Student: The target is the sulfur carrier subunit of molybdopterin synthase from Alphaproteobacteria, with this sequence: MKIIYFSWVRERIGINHEIINLPKDINNIEKLLDFLSHKGSGYKDALSNKKVLKFSVNFEFVDITHKIKNDDEIAIFPPVTGG

The starting design is a 94-residue minibinder: GPKADAFWDRLMAEHDELSRELSEEGLSTREINRPFMEIYDENAPAAEAILAEAPEMTEEEVDERLEKVKSKILKKVKKLLKKLLKKVRKKRKQ

The predicted pose of the binder on its target:
């Protein structure tokens, strides 16, 4: 699985993309975020507030409940944030 | 915040319409959405700056400035995708 990170998600995680082997019990984006959040403090910082994040699967924009497979390409990015 | 959410929703509504048209003309979902995501990422900081200054502006000024950022994104995407469509049509011969 390829995962692409944008904007402040990219900055907090410290890389712009990575390739992982998706664990068999992870079948949607929400579970993927929980898994990634355990990889380090930057991941937890970027991914813990799931409500503000946007996603794509194979370049289709989807919600957090969307099902995923190991051969998918995922993008994770924030919306613009206001002060 | 509500202004940020509305900005995303309006941008996506117009992009979805453009995406449907270009998909029917022969562009793939990847060919349409990858440039959109990259152009969005480049221009999102301009929208964030406007939202940070919003308490010092009227709601009408905020809406006008956000509309300009949205239009800039969509104009760039449309220009790039029209060029790509011409290239794809040439590669598919006649």
């Amino acid at each position: 699985m390829k995962i692409i990170y944008f904007s402040w998600v990219r900055e907090r995680i410290g890389i712009n993309h990575e390739i992982i082997n998706l664990p068999k019990d992870i079948n949607n984006i929400e579970k993927l975020l929980d898994f990634l959040s355990h990889k380090g403090s930057g991941y937890k910082d970027a991914l813990s507030n799931k409500k503000v994040l946007k996603f794509s699967v194979n370049f289709e924009f989807v919600d957090i409940t969307h099902k995923i497979k190991n051969d998918d390409e995922i993008a994770i990015f924030p919306p613009v944030t206001g002060g | 915040g509500p202004k940020a959410d509305a900005f995303w929703d309006r941008l996506m509504a117009e992009h979805d319409e453009l995406s449907r048209e270009l998909s029917e003309e022969g562009l793939s979902t990847r060919e349409i959405n990858r440039p959109f995501m990259e152009i969005y990422d480049e221009n999102a900081p301009a929208a964030e700056a406007i939202l940070a200054e919003a308490p010092e502006m009227t709601e009408e000024e905020v809406d006008e400035r956000l509309e300009k950022v949205k239009s800039k994104i969509l104009k760039k995407v449309k220009k790039l995708l029209k060029k790509l469509l011409k290239k794809v049509r040439k590669k598919r011969k006649q």

How does it sit on the target?

Tutor: The structures here are computer models, and all effects on binding are predicted from them, not measured. The binder makes contact through its first two helices. Its Met12, Asn33, Phe36 and Met37 gather around the target's Phe61, while Thr29, Arg30 and Arg34 rest on the target's Phe59. Binder residues including Phe7, Tyr40 and Ala47 surround Val80 in the target's tail. Salt bridges link the binder's Arg30 and Arg34 to the target's Glu73, and its Asp41 to the target's Arg10.

Student: What does the first round, M37E/E48K, do to binding?

Tutor: It is predicted to impair binding severely, and the variant has no reliable placement. Binder Met37 lies against the target's Phe59 and Phe61, where a charge would probably be costly to bury. Binder Glu48 hydrogen-bonds to the backbone of the target's Thr81, and lysine reverses its charge. Either substitution could be responsible.

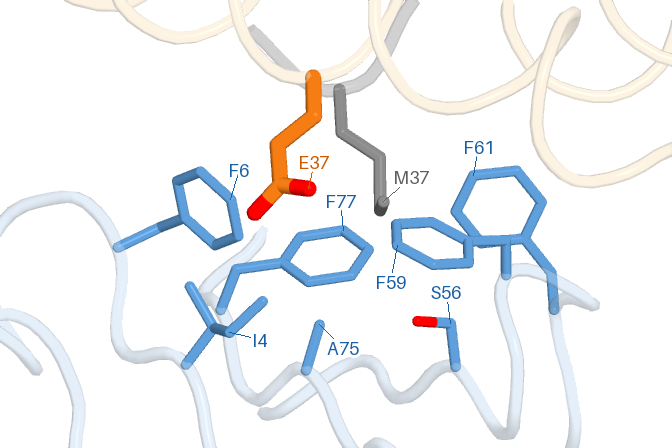
M37E is overlaid on the earlier pose near the target's Phe59 and Phe61, with the old side chain gray, the new one orange and target residues blue. Here and below, any dashes link polar atoms that lie close in one sampled model; a bond that most other predictions lack is treated as absent in the text.

Student: Weaker or stronger: the binder with T29D/N33S/D41Q?

Tutor: Much weaker, by prediction, with no trustworthy pose. Aspartate 29 brings a charge toward the target's Glu60, serine shortens the asparagine that bonds to the target's Phe59 backbone, and glutamine cannot keep Asp41's salt bridge to the target's Arg10. All three are plausible causes.

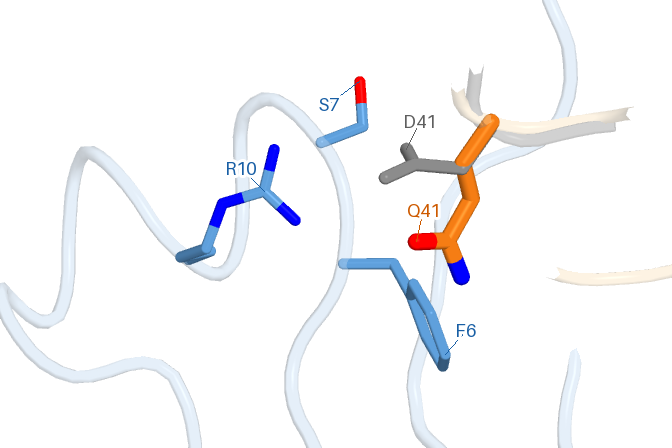
D41Q is superimposed on the earlier pose beside the target's Phe6, Ser7 and Arg10.

Student: Does the Y40V/E48F/L51V variant hold the target more tightly?

Tutor: Seemingly not; its predicted grip loosens and its placement is uncertain. The original binder residues engage the target's Val80, Thr81 and Gly82. Valine and phenylalanine lack the polar groups of Tyr40 and Glu48, so lost hydrogen bonds to that tail's backbone may contribute.

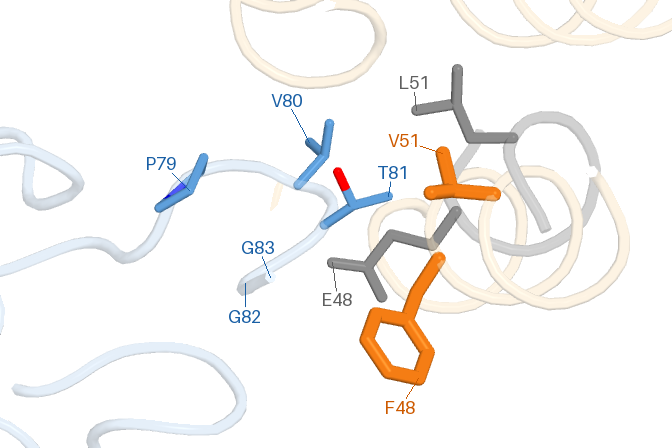
E48F and L51V appear alongside the target's Val80, Thr81 and Gly82.

Student: How does W8Y/M37I/D41E rank against the running best?

Tutor: The running best, still the starting design, is predicted to bind far more strongly. The substitutions shrink the ring lying on the target's Lys54 and Phe77, add a branch near the binder's backbone at 37, and lengthen the acid facing the target's Arg10. Without a dependable pose, their effects can't be separated.

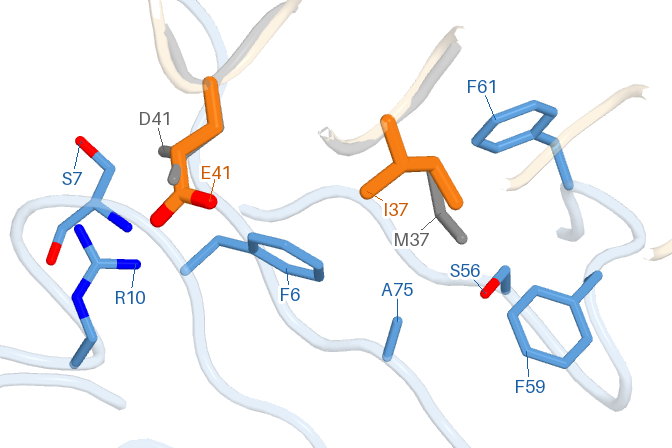
M37I and D41E are laid onto the earlier pose near the target's Phe6, Arg10, Phe59 and Phe61.

Student: Should I expect T29L/M37L to change binding?

Tutor: Yes, the prediction is for the better, and this becomes the running best. Leu29 only grazes the target's Phe59 and Glu60, where threonine packed. Leu37 trades methionine's contacts with the target's Phe59 and Phe61 for Phe6, Phe61 and Phe77. That fit among aromatic rings is a likely explanation, though the substitutions arrive together.

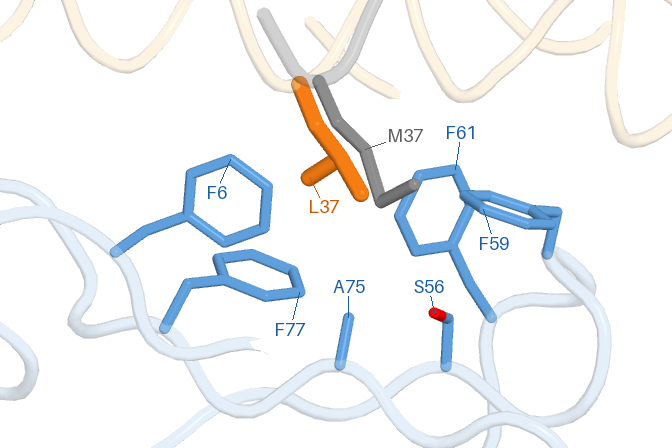
M37L is shown among the target's Phe6, Phe59, Phe61 and Phe77.

Student: True or false: A44M would outperform the running best.

Tutor: False, the two are predicted to roughly tie, so it isn't kept. Alanine hardly reaches the target's Val80, whereas methionine lies against Ser7, Pro78 and Val80. More contact brings no evident gain here.

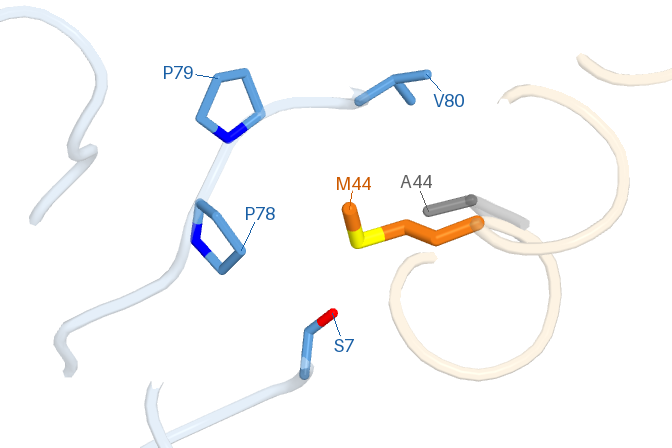
A44M is drawn with the target's Ser7, Pro78 and Val80.

Student: What does H15V do to binding?

Tutor: It is predicted to impair it. Binder His15 brushes the target's Phe61, and the shorter valine makes no lasting contact. Histidine may help enclose that ring, although so light a contact explains little.

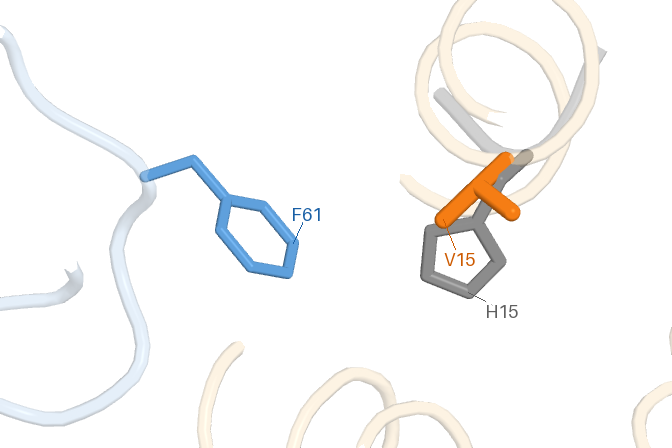
H15V is pictured with the target's Phe61.

Student: Is the binder weaker or stronger with L37F/E38L?

Tutor: Weaker, in the model. Phe37 adds the target's Ser56 and Phe59 to leucine's contacts, and the binder's Trp8 gains the target's Phe61. But the binder's Asn33 stops packing on Phe59 and Phe61, perhaps crowded by the new ring. Position 38 just skims the target's Phe6 either way.

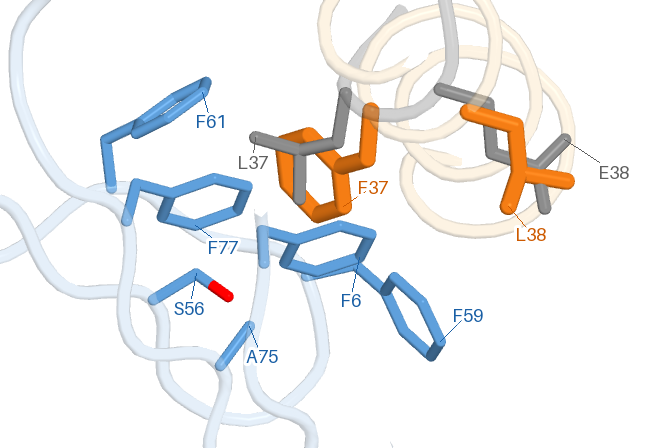
L37F and E38L are displayed near the target's Phe6, Ser56, Phe59 and Phe61.

Student: Does A4M give a tighter hold?

Tutor: Apparently not; the modelled grip loosens. Methionine packs against the target's Val80, which alanine only brushes. However, binder Glu48 loses its bond to the target's Thr81 backbone, and binder Leu51 leaves Gly82. The extra bulk may displace the tail.

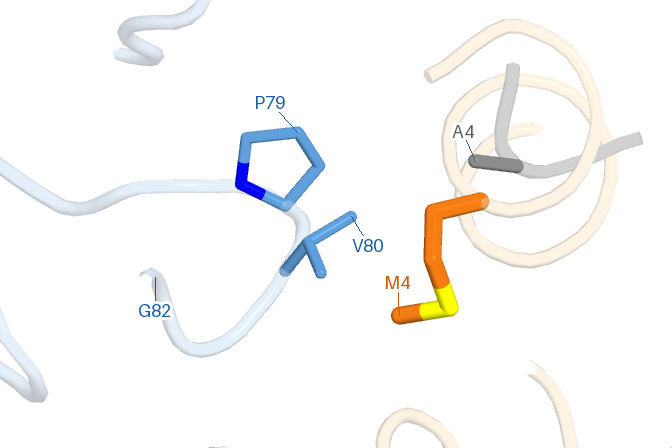
A4M is seen with the target's Pro79, Val80 and Gly82.

Student: Which binds more strongly, R34G or the running best?

Tutor: Neither; they look equivalent in the prediction, and arginine stays. Binder Arg34 now packs on the target's Phe59 but lies near the like charge of its Lys2. Glycine gives up most of the packing and removes the repulsion, which may balance out.

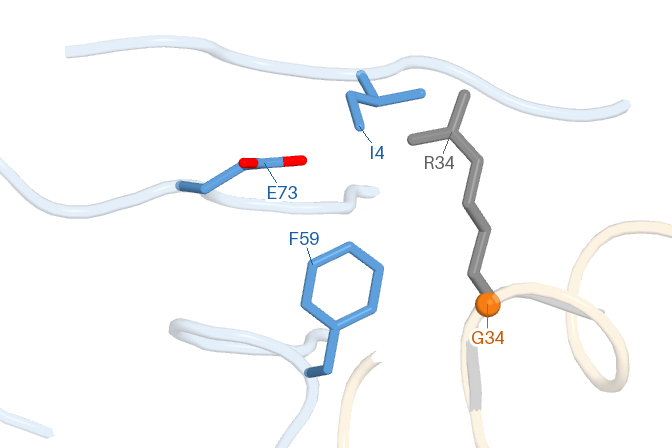
R34G is shown near the target's Ile4, Phe59 and Glu73.

Student: Would L37F alone leave binding intact, or change it?

Tutor: Expect a change for the worse. The ring keeps leucine's contacts and adds the target's Phe59 and Ala75, yet binder Asn33 again comes off the target's Phe61. So phenylalanine suffices for a predicted loss without E38L, probably because it is too bulky.

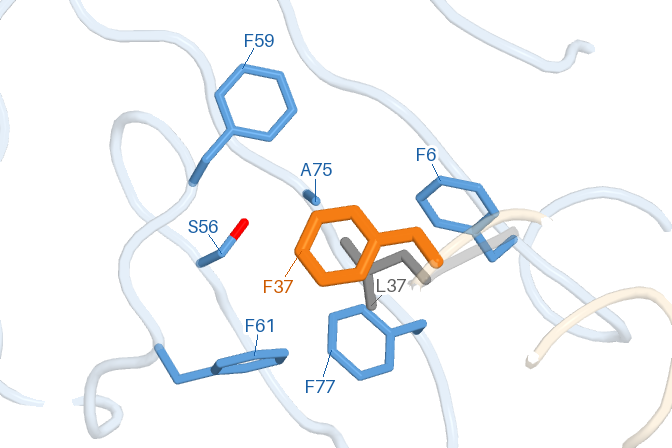
L37F appears among the target's Phe6, Phe59, Phe61, Ala75 and Phe77.

Student: True or false: A44M/L51T/K76E would beat the running best.

Tutor: True, according to the prediction, and all three carry forward. Met44 packs on the target's Ser7, Pro79 and Val80. Thr51 swaps leucine's contact with the target's Gly82 for packing on Val80 and a hydrogen bond to the Thr81 backbone, a bond that binder Glu48 loses. Position 76, in the binder's third helix, has no steady contact before or after. Since A44M alone tied, the gain seems to need one or both of the others.

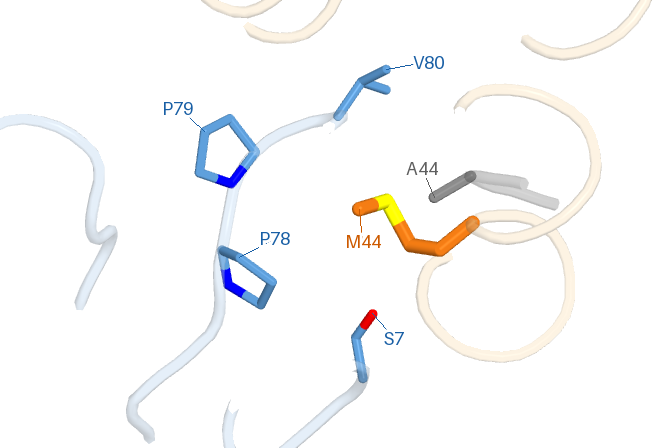
A44M is pictured beside the target's Ser7, Pro79 and Val80.

Student: How does M12G affect binding?

Tutor: It greatly impairs predicted binding, leaving no credible pose. Binder Met12 rests on the target's Phe61. Glycine removes that hydrophobic cover and may also destabilize the binder's first helix.

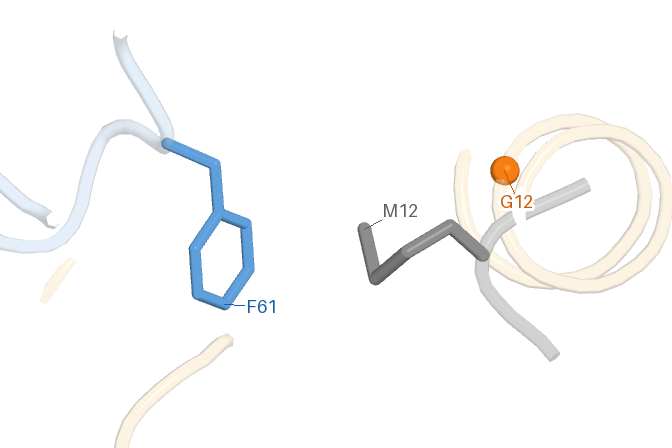
M12G is overlaid on the earlier pose next to the target's Phe61.

Student: Weaker or stronger with L37I/E48G?

Tutor: Predicted weaker. Ile37 keeps the target's Phe6 and Phe61 but loses Phe77. Glu48, which in the running best hydrogen-bonds to the target's Thr81, becomes a glycine with no stable contact. Both losses could matter.

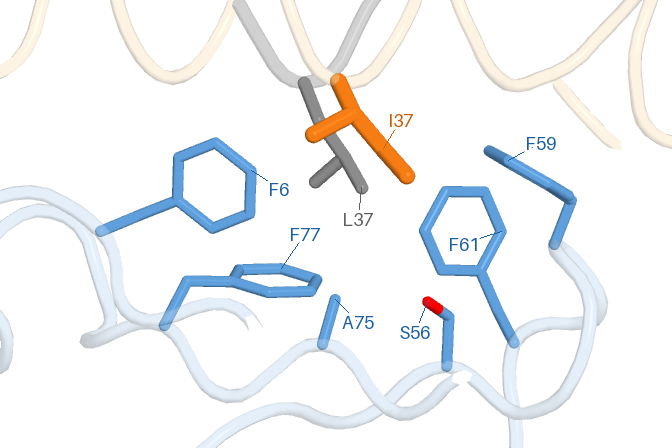
L37I is drawn with the target's Phe6, Phe61 and Phe77.

Student: Does R30D/A47I/E48I hold on more tightly?

Tutor: Seemingly not; the computed grip is far looser and the pose unresolved. Aspartate 30 would face the target's Glu73 with a like charge where arginine formed a salt bridge. Isoleucine 47 may crowd the target's Val80, and isoleucine 48 has no polar group for Thr81. None can be singled out.

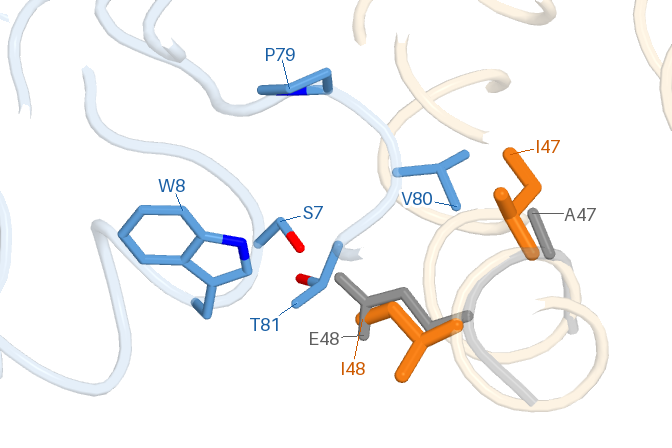
A47I and E48I are placed on the earlier pose near the target's Val80 and Thr81.

Student: Where does G1A rank against the running best?

Tutor: The variant is predicted to bind more strongly, and becomes the running best. The binder's Gly1 only grazes the target's Gly82 and Gly83, and alanine has no persistent contact, so the contacts don't explain the gain.

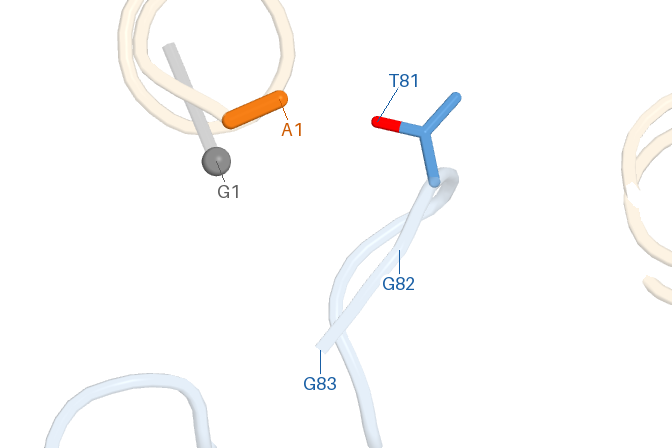
G1A is shown with the target's Thr81, Gly82 and Gly83.

Student: Should I expect L37I alone to change binding?

Tutor: Yes, for the worse, as modelled. Leucine now touches the target's Phe6, Phe59, Phe61 and Phe77, while isoleucine keeps only Phe6 and Phe61. Binder Thr51 gains a hydrogen bond to the target's Thr81, evidently not enough to compensate. Branching next to the backbone seems to fit this hollow poorly.

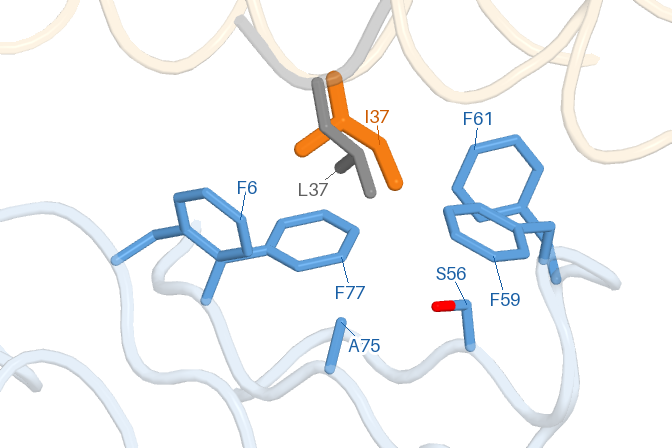
L37I is seen among the target's Phe6, Phe59, Phe61 and Phe77.

Student: True or false: R30L/R34K/E48M would outperform the running best.

Tutor: False, it is predicted to fall far behind. Positions 30 and 34 still pack on the target's Phe59, but Leu30 loses the Glu73 salt bridge. Glu48 here packs on the target's Trp8 and bonds to its backbone; methionine keeps only the packing. The binder's His15, Leu29 and Tyr40 also lose packing on the target's Phe61, Phe59 and Val80, respectively. Removing two polar anchors may unsettle the wider interface.

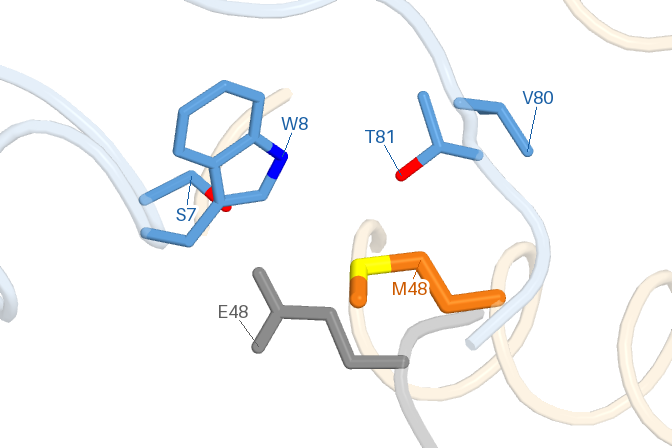
E48M is displayed near the target's Ser7, Trp8, Val80 and Thr81.

Student: Which design comes out best overall?

Tutor: The one carrying G1A/T29L/M37L/A44M/L51T/K76E, predicted to bind far better than the start, with a confidently modelled interface: APKADAFWDRLMAEHDELSRELSEEGLSLREINRPFLEIYDENMPAAEAITAEAPEMTEEEVDERLEKVKSKILKEVKKLLKKLLKKVRKKRKQ

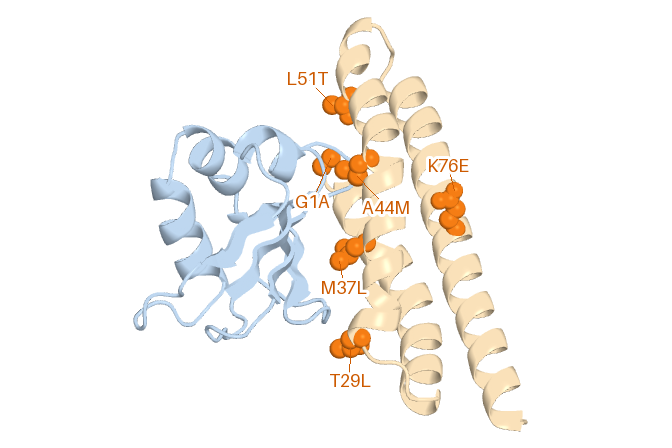
The final complex shows the target pale blue, the binder pale orange and side chains that differ from the start as orange spheres.

Student: So what does this target want from a binder?

Tutor: The predictions favor close-fitting hydrophobic cover for the target's Phe6, Phe59, Phe61 and Phe77. At binder position 37, leucine does better than phenylalanine or isoleucine. Met12 and His15 are worth keeping against the target's Phe61, which the binder's Trp8, Asn33 and Phe36 also touch. Around the target's Val80, the best design uses Phe7, Tyr40, Met44 and Ala47.

They also favor polar anchors around that core: binder Arg30 for the target's Glu73, Asp41 for its Arg10 and Ser7, and Asn33, Tyr40 and Glu48 for its backbone. That evidence is less direct, because these were changed only in combinations. Position 34 looks tolerant.

The predictions argue against stripping out those anchors, putting glycine at 12, adding bulk at 4 and, probably, burying a charge at 37. They reward a side chain's fit with its neighbors more than extra contact alone.